The target is a DUF1540 domain-containing protein from Bacillota.

Target sequence: MTKLNCCVESCAFNKSECCCLNNIEVGGHKAEAPTNTCCQSFEEKSEAFTNDAMEPEMHLEVACEAKNCVYNSQGMCDAEHIDIAGISASAIGETLCATFHCE

Starting minibinder sequence: QSKEERHLERSIENLEAELEEVKAKLAAIKSKKSKKTKSLANQIRILEEAIARLKARLERERQA

Backbone model:
């Protein structure tokens, strides 16, 4: 379980800088820098899709394709805390994991 | 210095290094209207916002 801060306010699952999902997927199989990663669970907020009835999760499971990240452990993130960025994202490609680090 | 502070400082350093690389790529582009120019500008905005957010979080960690 990883503590998540998400600033992607345009995401339908974002509530109070947290995520309403119990798990997310981070993409970026060959990532070498944070901008090569993305939150694949992103969905753009709309009038037809809101999260008023959802409760945000403080900790969740993070599946991650970014094998180069020092925190990737067999396809899961083992960092204690991660940040997802992309405050005005309108697509998955405009999001990123700000905690990504490769050696 | 706490473990969380070190992780935040490392993340900020990495984001700042990437920001400088993306700025250099943008400065090297001759065409102002290319899709690459718009993509790099967007990456800069995202990186700057991410850095600002992590710095604010780092400040909170230092006060705890």
């Amino acid at each position: 379980m990883t503590k998540l801060n998400c600033c992607v306010e345009s995401c339908a699952f974002n509530k109070s800088e947290c995520c309403c999902l119990n798990n997310i997927e981070v993409g970026g199989h060959k990532a070498e820098a944070p901008t090569n990663t993305c939150c694949q669970s992103f969905e753009e907020k709309s009038e037809a899709f809101t999260n008023d009835a959802m409760e945000p999760e403080m900790h969740l499971e993070v599946a991650c394709e970014a094998k180069n990240c020092v925190y990737n452990s067999q396809g899961m993130c083992d960092a204690e805390h991660i940040d997802i960025a992309g405050i005005s994202a309108s697509a998955i490609g405009e999001t990123l994991c700000a905690t990504f680090h490769c050696e | 210095q706490s473990k969380e502070e070190r992780h935040l400082e490392r993340s900020i350093e990495n984001l700042e290094a990437e920001l400088e690389e993306v700025k250099a790529k943008l400065a090297a582009i001759k065409s102002k209207k290319s899709k690459k120019t718009k993509s790099l500008a967007n990456q800069i905005r995202i990186l700057e916002e991410a850095i600002a957010r992590l710095k604010a979080r780092l400040e909170r960690e230092r006060q705890a």

All structures and outcomes described here come from computational prediction, and real binding may differ.

## Trial 1: E20R

E20R ranks about the same as the starting design, which remains the baseline. Neither glutamate nor arginine at this position in the binder's first helix makes a lasting contact with the target, which probably explains why reversing the charge matters so little.

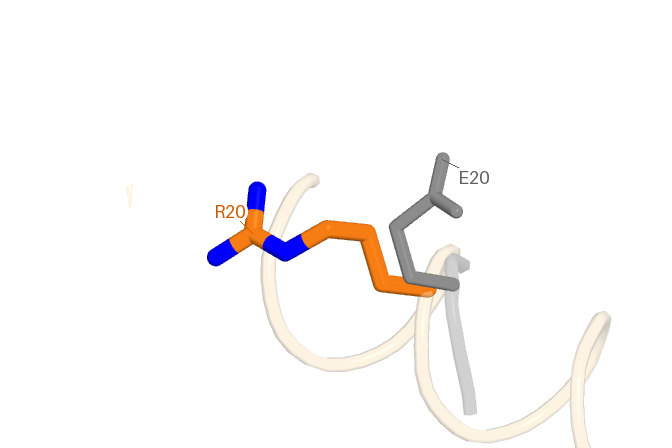
E20R is shown with the old side chain in gray and the new one in orange; target residues, blue in the close-ups, are too distant to be drawn here. In every panel, a dashed line is a polar contact in that particular model; the discussion ignores those that don't recur across predictions.

## Trial 2: E21Q

E21Q is predicted to be harmless but brings no gain, and is not kept. The neutral amide, like the acid it replaces, stays clear of the target. Elsewhere, binder Glu49 loses contact with target Ile87 at no apparent cost.

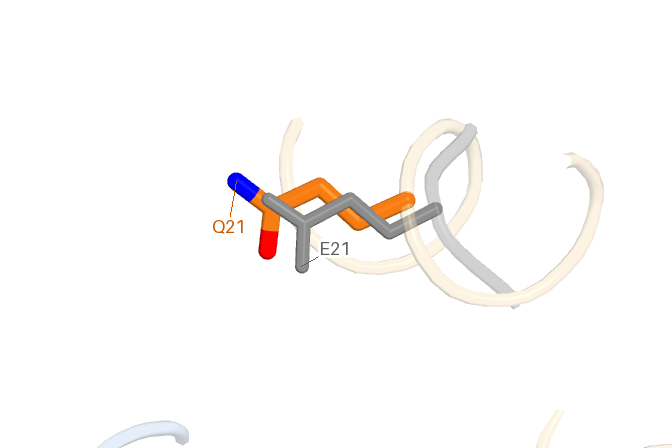
Close-up of E21Q, with no target residue near enough to draw.

## Trial 3: R53H

R53H ranks better and becomes the baseline. In the second helix, Arg53 lies against target Cys7 and forms salt bridges with target Glu9 and Glu17. Histidine keeps the Cys7 contact and gives up the bridges, while binder Gln43 slips off target Thr35. Lost contacts do not explain a gain. Exposed salt bridges often contribute little, however, and a compact ring may suit this spot better than a long, flexible chain.

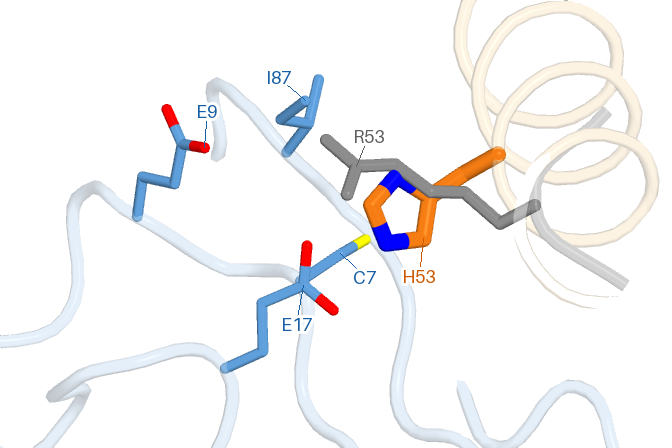
R53H with target Cys7, Glu9, Glu17 and Ile87.

## Trial 4: E18D

E18D leaves predicted binding essentially unchanged and is set aside. Glu18, in the first helix, touches target Ala33 and Thr35 and hydrogen-bonds to both the backbone and side chain of Thr35. Aspartate keeps those contacts except the side-chain bond, and adds one with target Pro34. Either acid appears adequate, perhaps because both reach the Thr35 backbone.

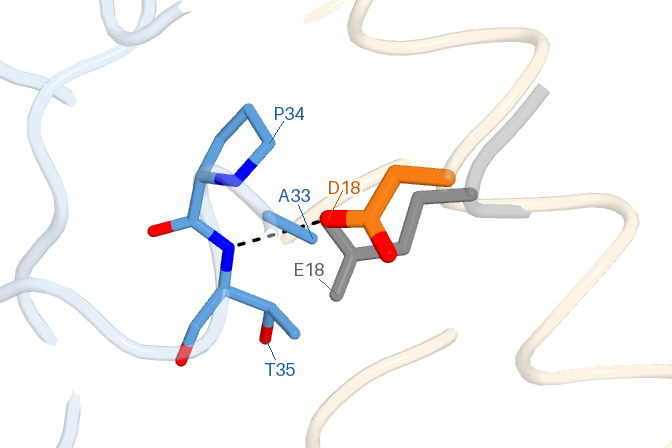
E18D with target Ala33, Pro34 and Thr35.

## Trial 5: L54F

L54F is predicted to strengthen binding and is carried forward. Leu54, in the second helix, rests against target Asp83, whereas phenylalanine also reaches target Ala98. New hydrogen bonds join binder His7 to Asp83 and binder Asn14 to the Ala98 backbone, and binder Arg45 forms a salt bridge with target Glu94. Binder Arg57 loses its hydrogen bond to target His81. The larger ring plausibly fills spare room and helps both helices settle.

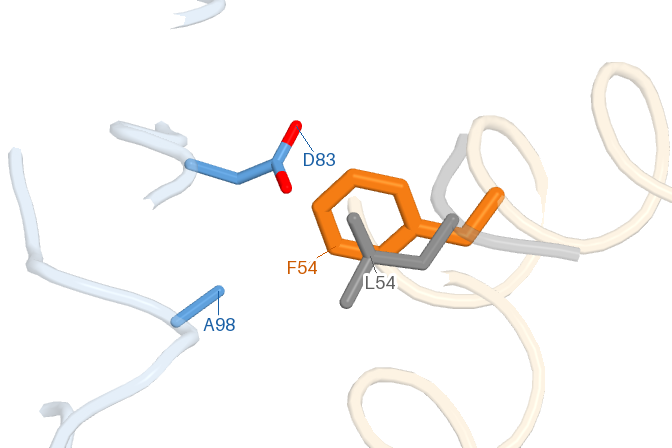
L54F with target Asp83 and Ala98.

## Trial 6: K3H + L15F

K3H + L15F ranks far worse than the baseline and is discarded. In the first helix, His3 lacks the salt bridge that Lys3 makes with target Glu80. Phe15 keeps the leucine's contacts with target Pro34 and Ala98 and adds Leu96, but binder Asn14 loses its hydrogen bonds to the backbone of target Ala98 and Phe100. The bulkier ring may displace the helix, although this trial cannot separate the mutations.

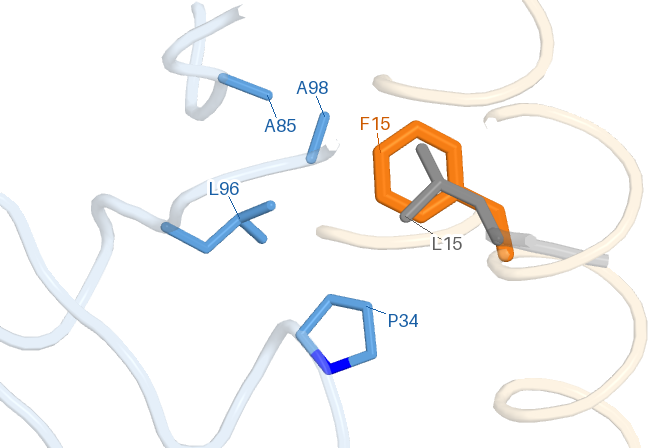
L15F with target Pro34, Ala85, Leu96 and Ala98.

## Trial 7: E4D + F54I + R57Y

E4D + F54I + R57Y is computed to be unfavorable, so the baseline stands. Asp4 engages target Lys3 and His81, which Glu4 only grazes, and binder Ser11 gains a hydrogen bond to target Asp83. However, Ile54 only brushes target Cys7 and Ala98, losing the phenylalanine's fit against Asp83 and Ala98. Tyr57 trades the arginine's salt bridge with Asp83 for contact with target Glu17. The losses around Asp83 may outweigh the gains.

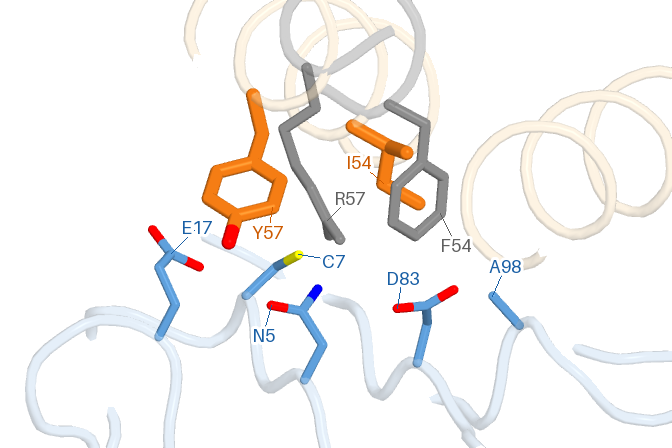
R57Y and F54I with target Asn5, Cys7, Glu17, Asp83 and Ala98.

## Trial 8: H7Y + Q43N

H7Y + Q43N is predicted to be helpful, and both mutations enter the baseline. His7, in the first helix, hydrogen-bonds to target His81 and Asp83. Tyrosine lies along the target strand from His81 through Ile82 to Asp83, and bonds to the Asp83 backbone and side chain and to target Thr99. In the second helix, Asn43 still touches target Thr35 but lacks the glutamine's hydrogen bond. Tyrosine's broader contact is the likelier source of the gain, though it is not isolated here.

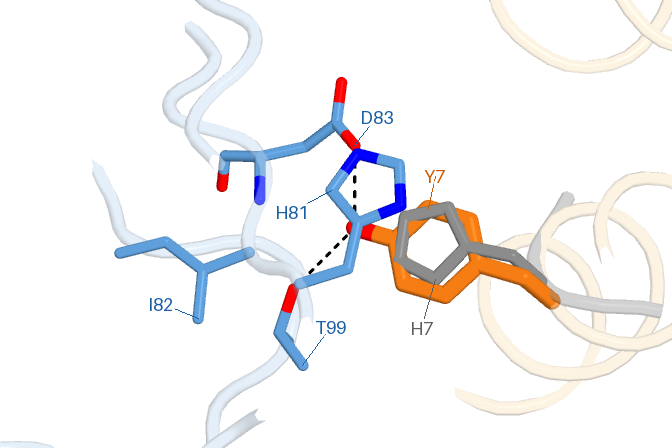
H7Y with target His81, Ile82, Asp83 and Thr99.

## Trial 9: K3E

K3E is computed to be neutral and is not adopted. It removes the salt bridge between binder Lys3 and target Glu80, so that pairing near the start of the helix seems dispensable. This makes L15F the stronger suspect in trial 6.

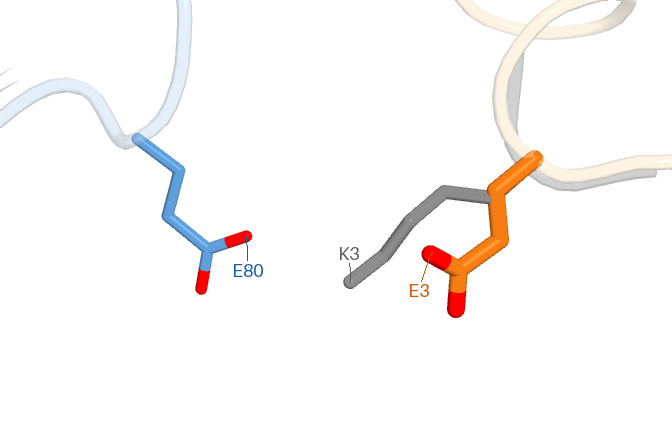
K3E with target Glu80.

## Trial 10: E4Y + Y7H + E49W

E4Y + Y7H + E49W is predicted to weaken binding greatly and is rejected. Tyr4 hydrogen-bonds to target Asn5 and leans on target His81, and Trp49 meets target Ile87, both improving on the glutamates' marginal contacts. His7 touches target His81 and Thr99 but makes none of the tyrosine's hydrogen bonds. Binder Asn14 and Asn42 also lose bonds, to target Ala98 and Glu94 respectively. Removing Tyr7 probably contributes, and the new aromatic residues may also disturb the fit.

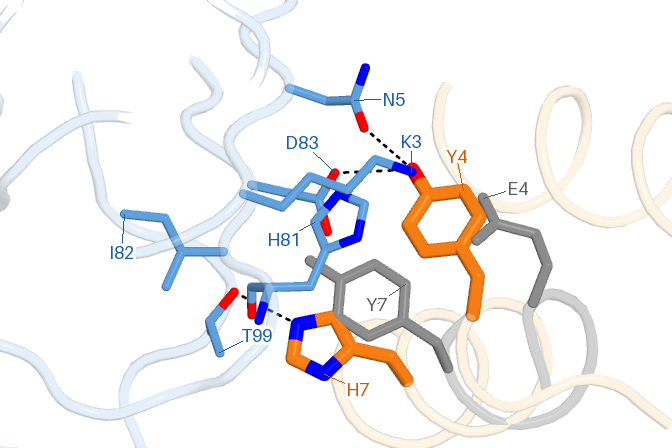
Y7H and E4Y with target Lys3, Asn5, His81, Ile82, Asp83 and Thr99.

## Trial 11: K3S + E4D

K3S + E4D ranks level with the baseline, which is retained. Ser3 drops the salt bridge to target Glu80, and Asp4 loses the glutamate's faint contact with target Lys3 and His81. This end of the binder appears to contribute little, suggesting that positions 54 and 57 account for the decline in trial 7.

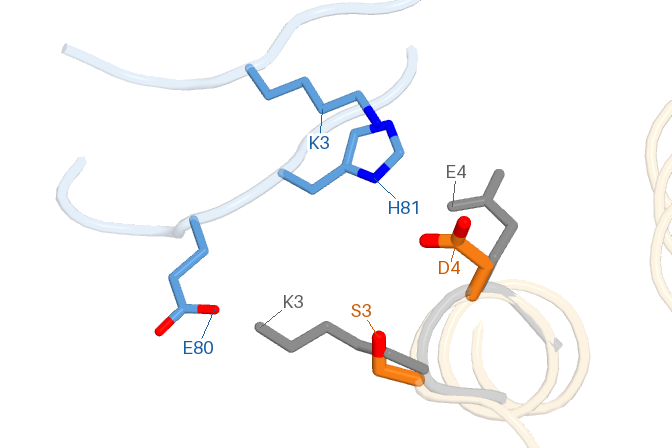
K3S and E4D with target Lys3, Glu80 and His81.

## Trial 12: R10M

R10M makes no appreciable difference to predicted binding and is left out. Arg10, in the first helix, only skims target Tyr71, and methionine finds no lasting partner. A hydrophobic side chain seems to have nothing to gain here.

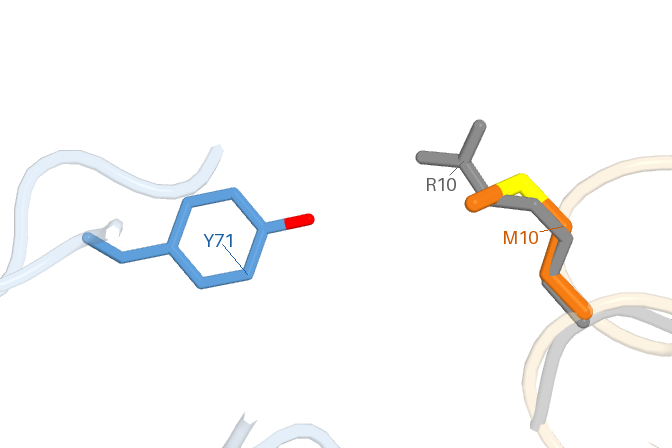
R10M with target Tyr71.

## Trial 13: E4A + R45A + F54W

E4A + R45A + F54W ranks far worse and is dropped. The binder cannot be placed reliably on the target, so new contacts cannot be read. The mutations remove Glu4's marginal contacts and Arg45's salt bridge with target Glu94, and enlarge the ring that sits against target Asp83 and Ala98. Tryptophan may be too large, but no mutation can be singled out.

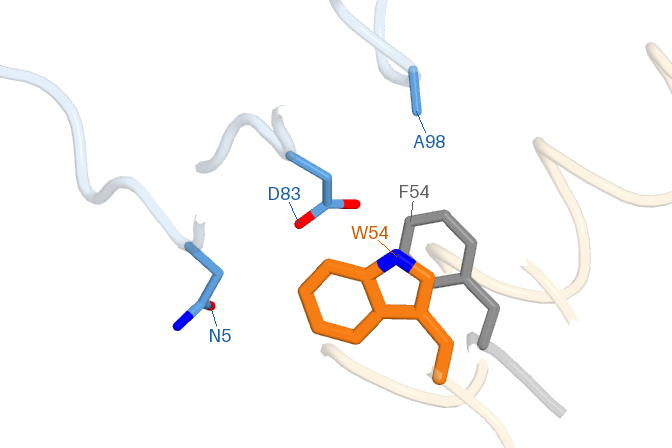
F54W with target Asn5, Asp83 and Ala98.

## Trial 14: Y7F

Y7F is predicted to be harmful, and tyrosine stays. Phenylalanine still lies along target His81, Ile82 and Asp83, but the hydrogen bonds to Asp83 and target Thr99 vanish, as does binder Lys3's salt bridge with target Glu80. Because the side chains differ only by a hydroxyl, that group and its bonds very likely add something the ring alone cannot.

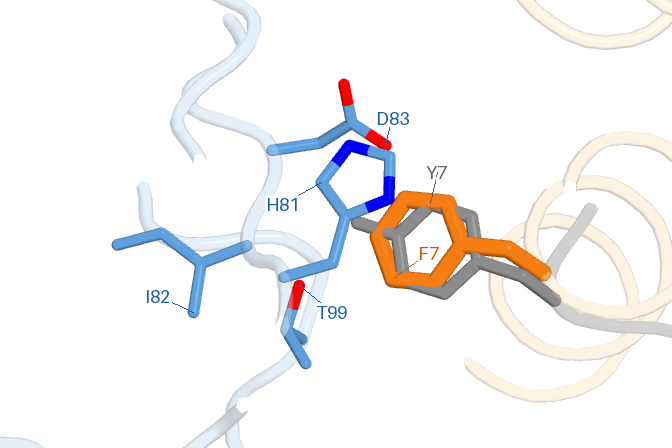
Y7F with target His81, Ile82, Asp83 and Thr99.

## Trial 15: R57S

R57S ranks worse and is not kept. Serine, short and uncharged, cannot replace the salt bridge from the second helix to target Asp83. Other contacts shift too, including lost hydrogen bonds from binder Asn14 to target Ala98 and from binder Asn42 to target Glu94. Consistent with trial 7, a long, positive side chain appears to suit this position.

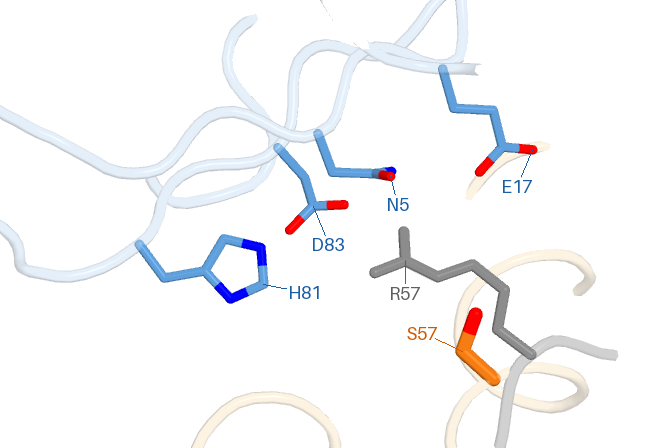
R57S with target Asn5, Glu17, His81 and Asp83.

## Trial 16: S11I + I46V + E59A

S11I + I46V + E59A is computed to be favorable, and all are kept. Ser11 has no lasting target contact, whereas isoleucine reaches from the first helix to target Ala98. In the second helix, Val46 keeps the isoleucine's contact with target Glu94 but not Leu96, and position 59 stays off the target. Binder Phe54 gains target Ala85, while binder Asn14 and Leu15 release Ala98 and binder Glu18 releases target Pro34. Hydrophobic cover of Ala98 by Ile11 is a plausible cause, though untested alone.

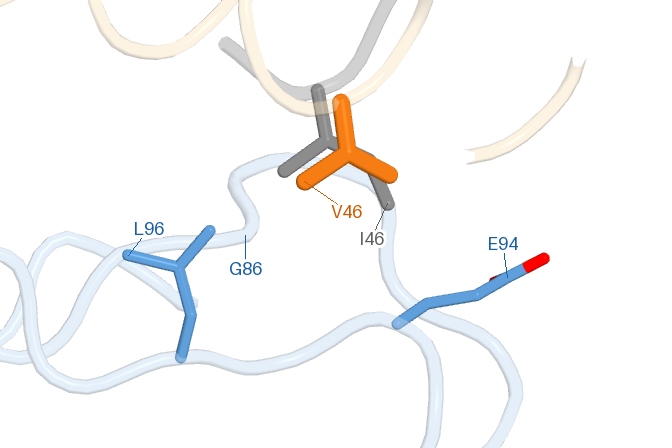
I46V with target Gly86, Glu94 and Leu96.

## What the predictions favor

The best design carries H7Y + S11I + Q43N + I46V + R53H + L54F + E59A. It ranks far better than the start, and its interface is predicted with confidence.

Final sequence: QSKEERYLERIIENLEAELEEVKAKLAAIKSKKSKKTKSLANNIRVLEEAIAHFKARLARERQA

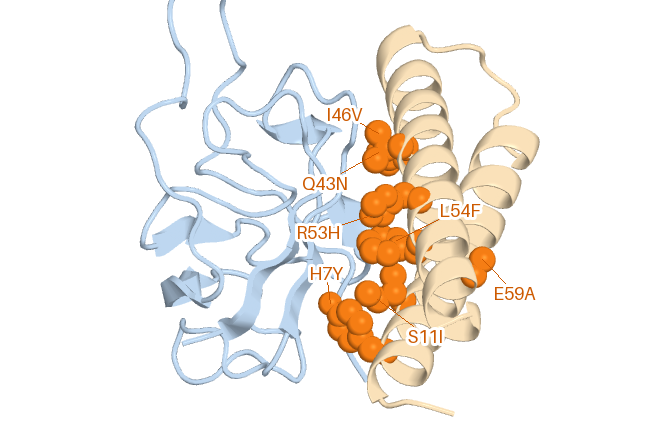
The final complex, with the target in pale blue, the binder in pale orange and side chains that differ from the start as orange spheres.

The predictions favor a binder that surrounds target Asp83 and Ala98. Binder position 7 prefers tyrosine, with its ring against target His81 and hydrogen bonds to Asp83 and target Thr99. Position 57 prefers arginine for the Asp83 salt bridge. Phenylalanine at 54 spans target Asp83, Ala85 and Ala98, and isoleucine at 11 may usefully add to the cover of Ala98. At 53, histidine against target Cys7 and Ile87 is favored over arginine.

Around this center, binder Asn14 bonds to the target Phe100 backbone, Leu15 meets target Pro34, and Arg45 and Val46 engage target Glu94. Target Thr35 is met by binder Asn43, Leu47 and an acid at 18, either glutamate or aspartate.

The substitutions tried at binder positions 10, 20 and 21 offer no predicted gain, and the salt bridge from position 3 appears optional. The predictions argue against removing the Tyr7 hydroxyl or Arg57. They also suggest avoiding phenylalanine at 15 and isoleucine or tryptophan at 54, although these appear only alongside other mutations.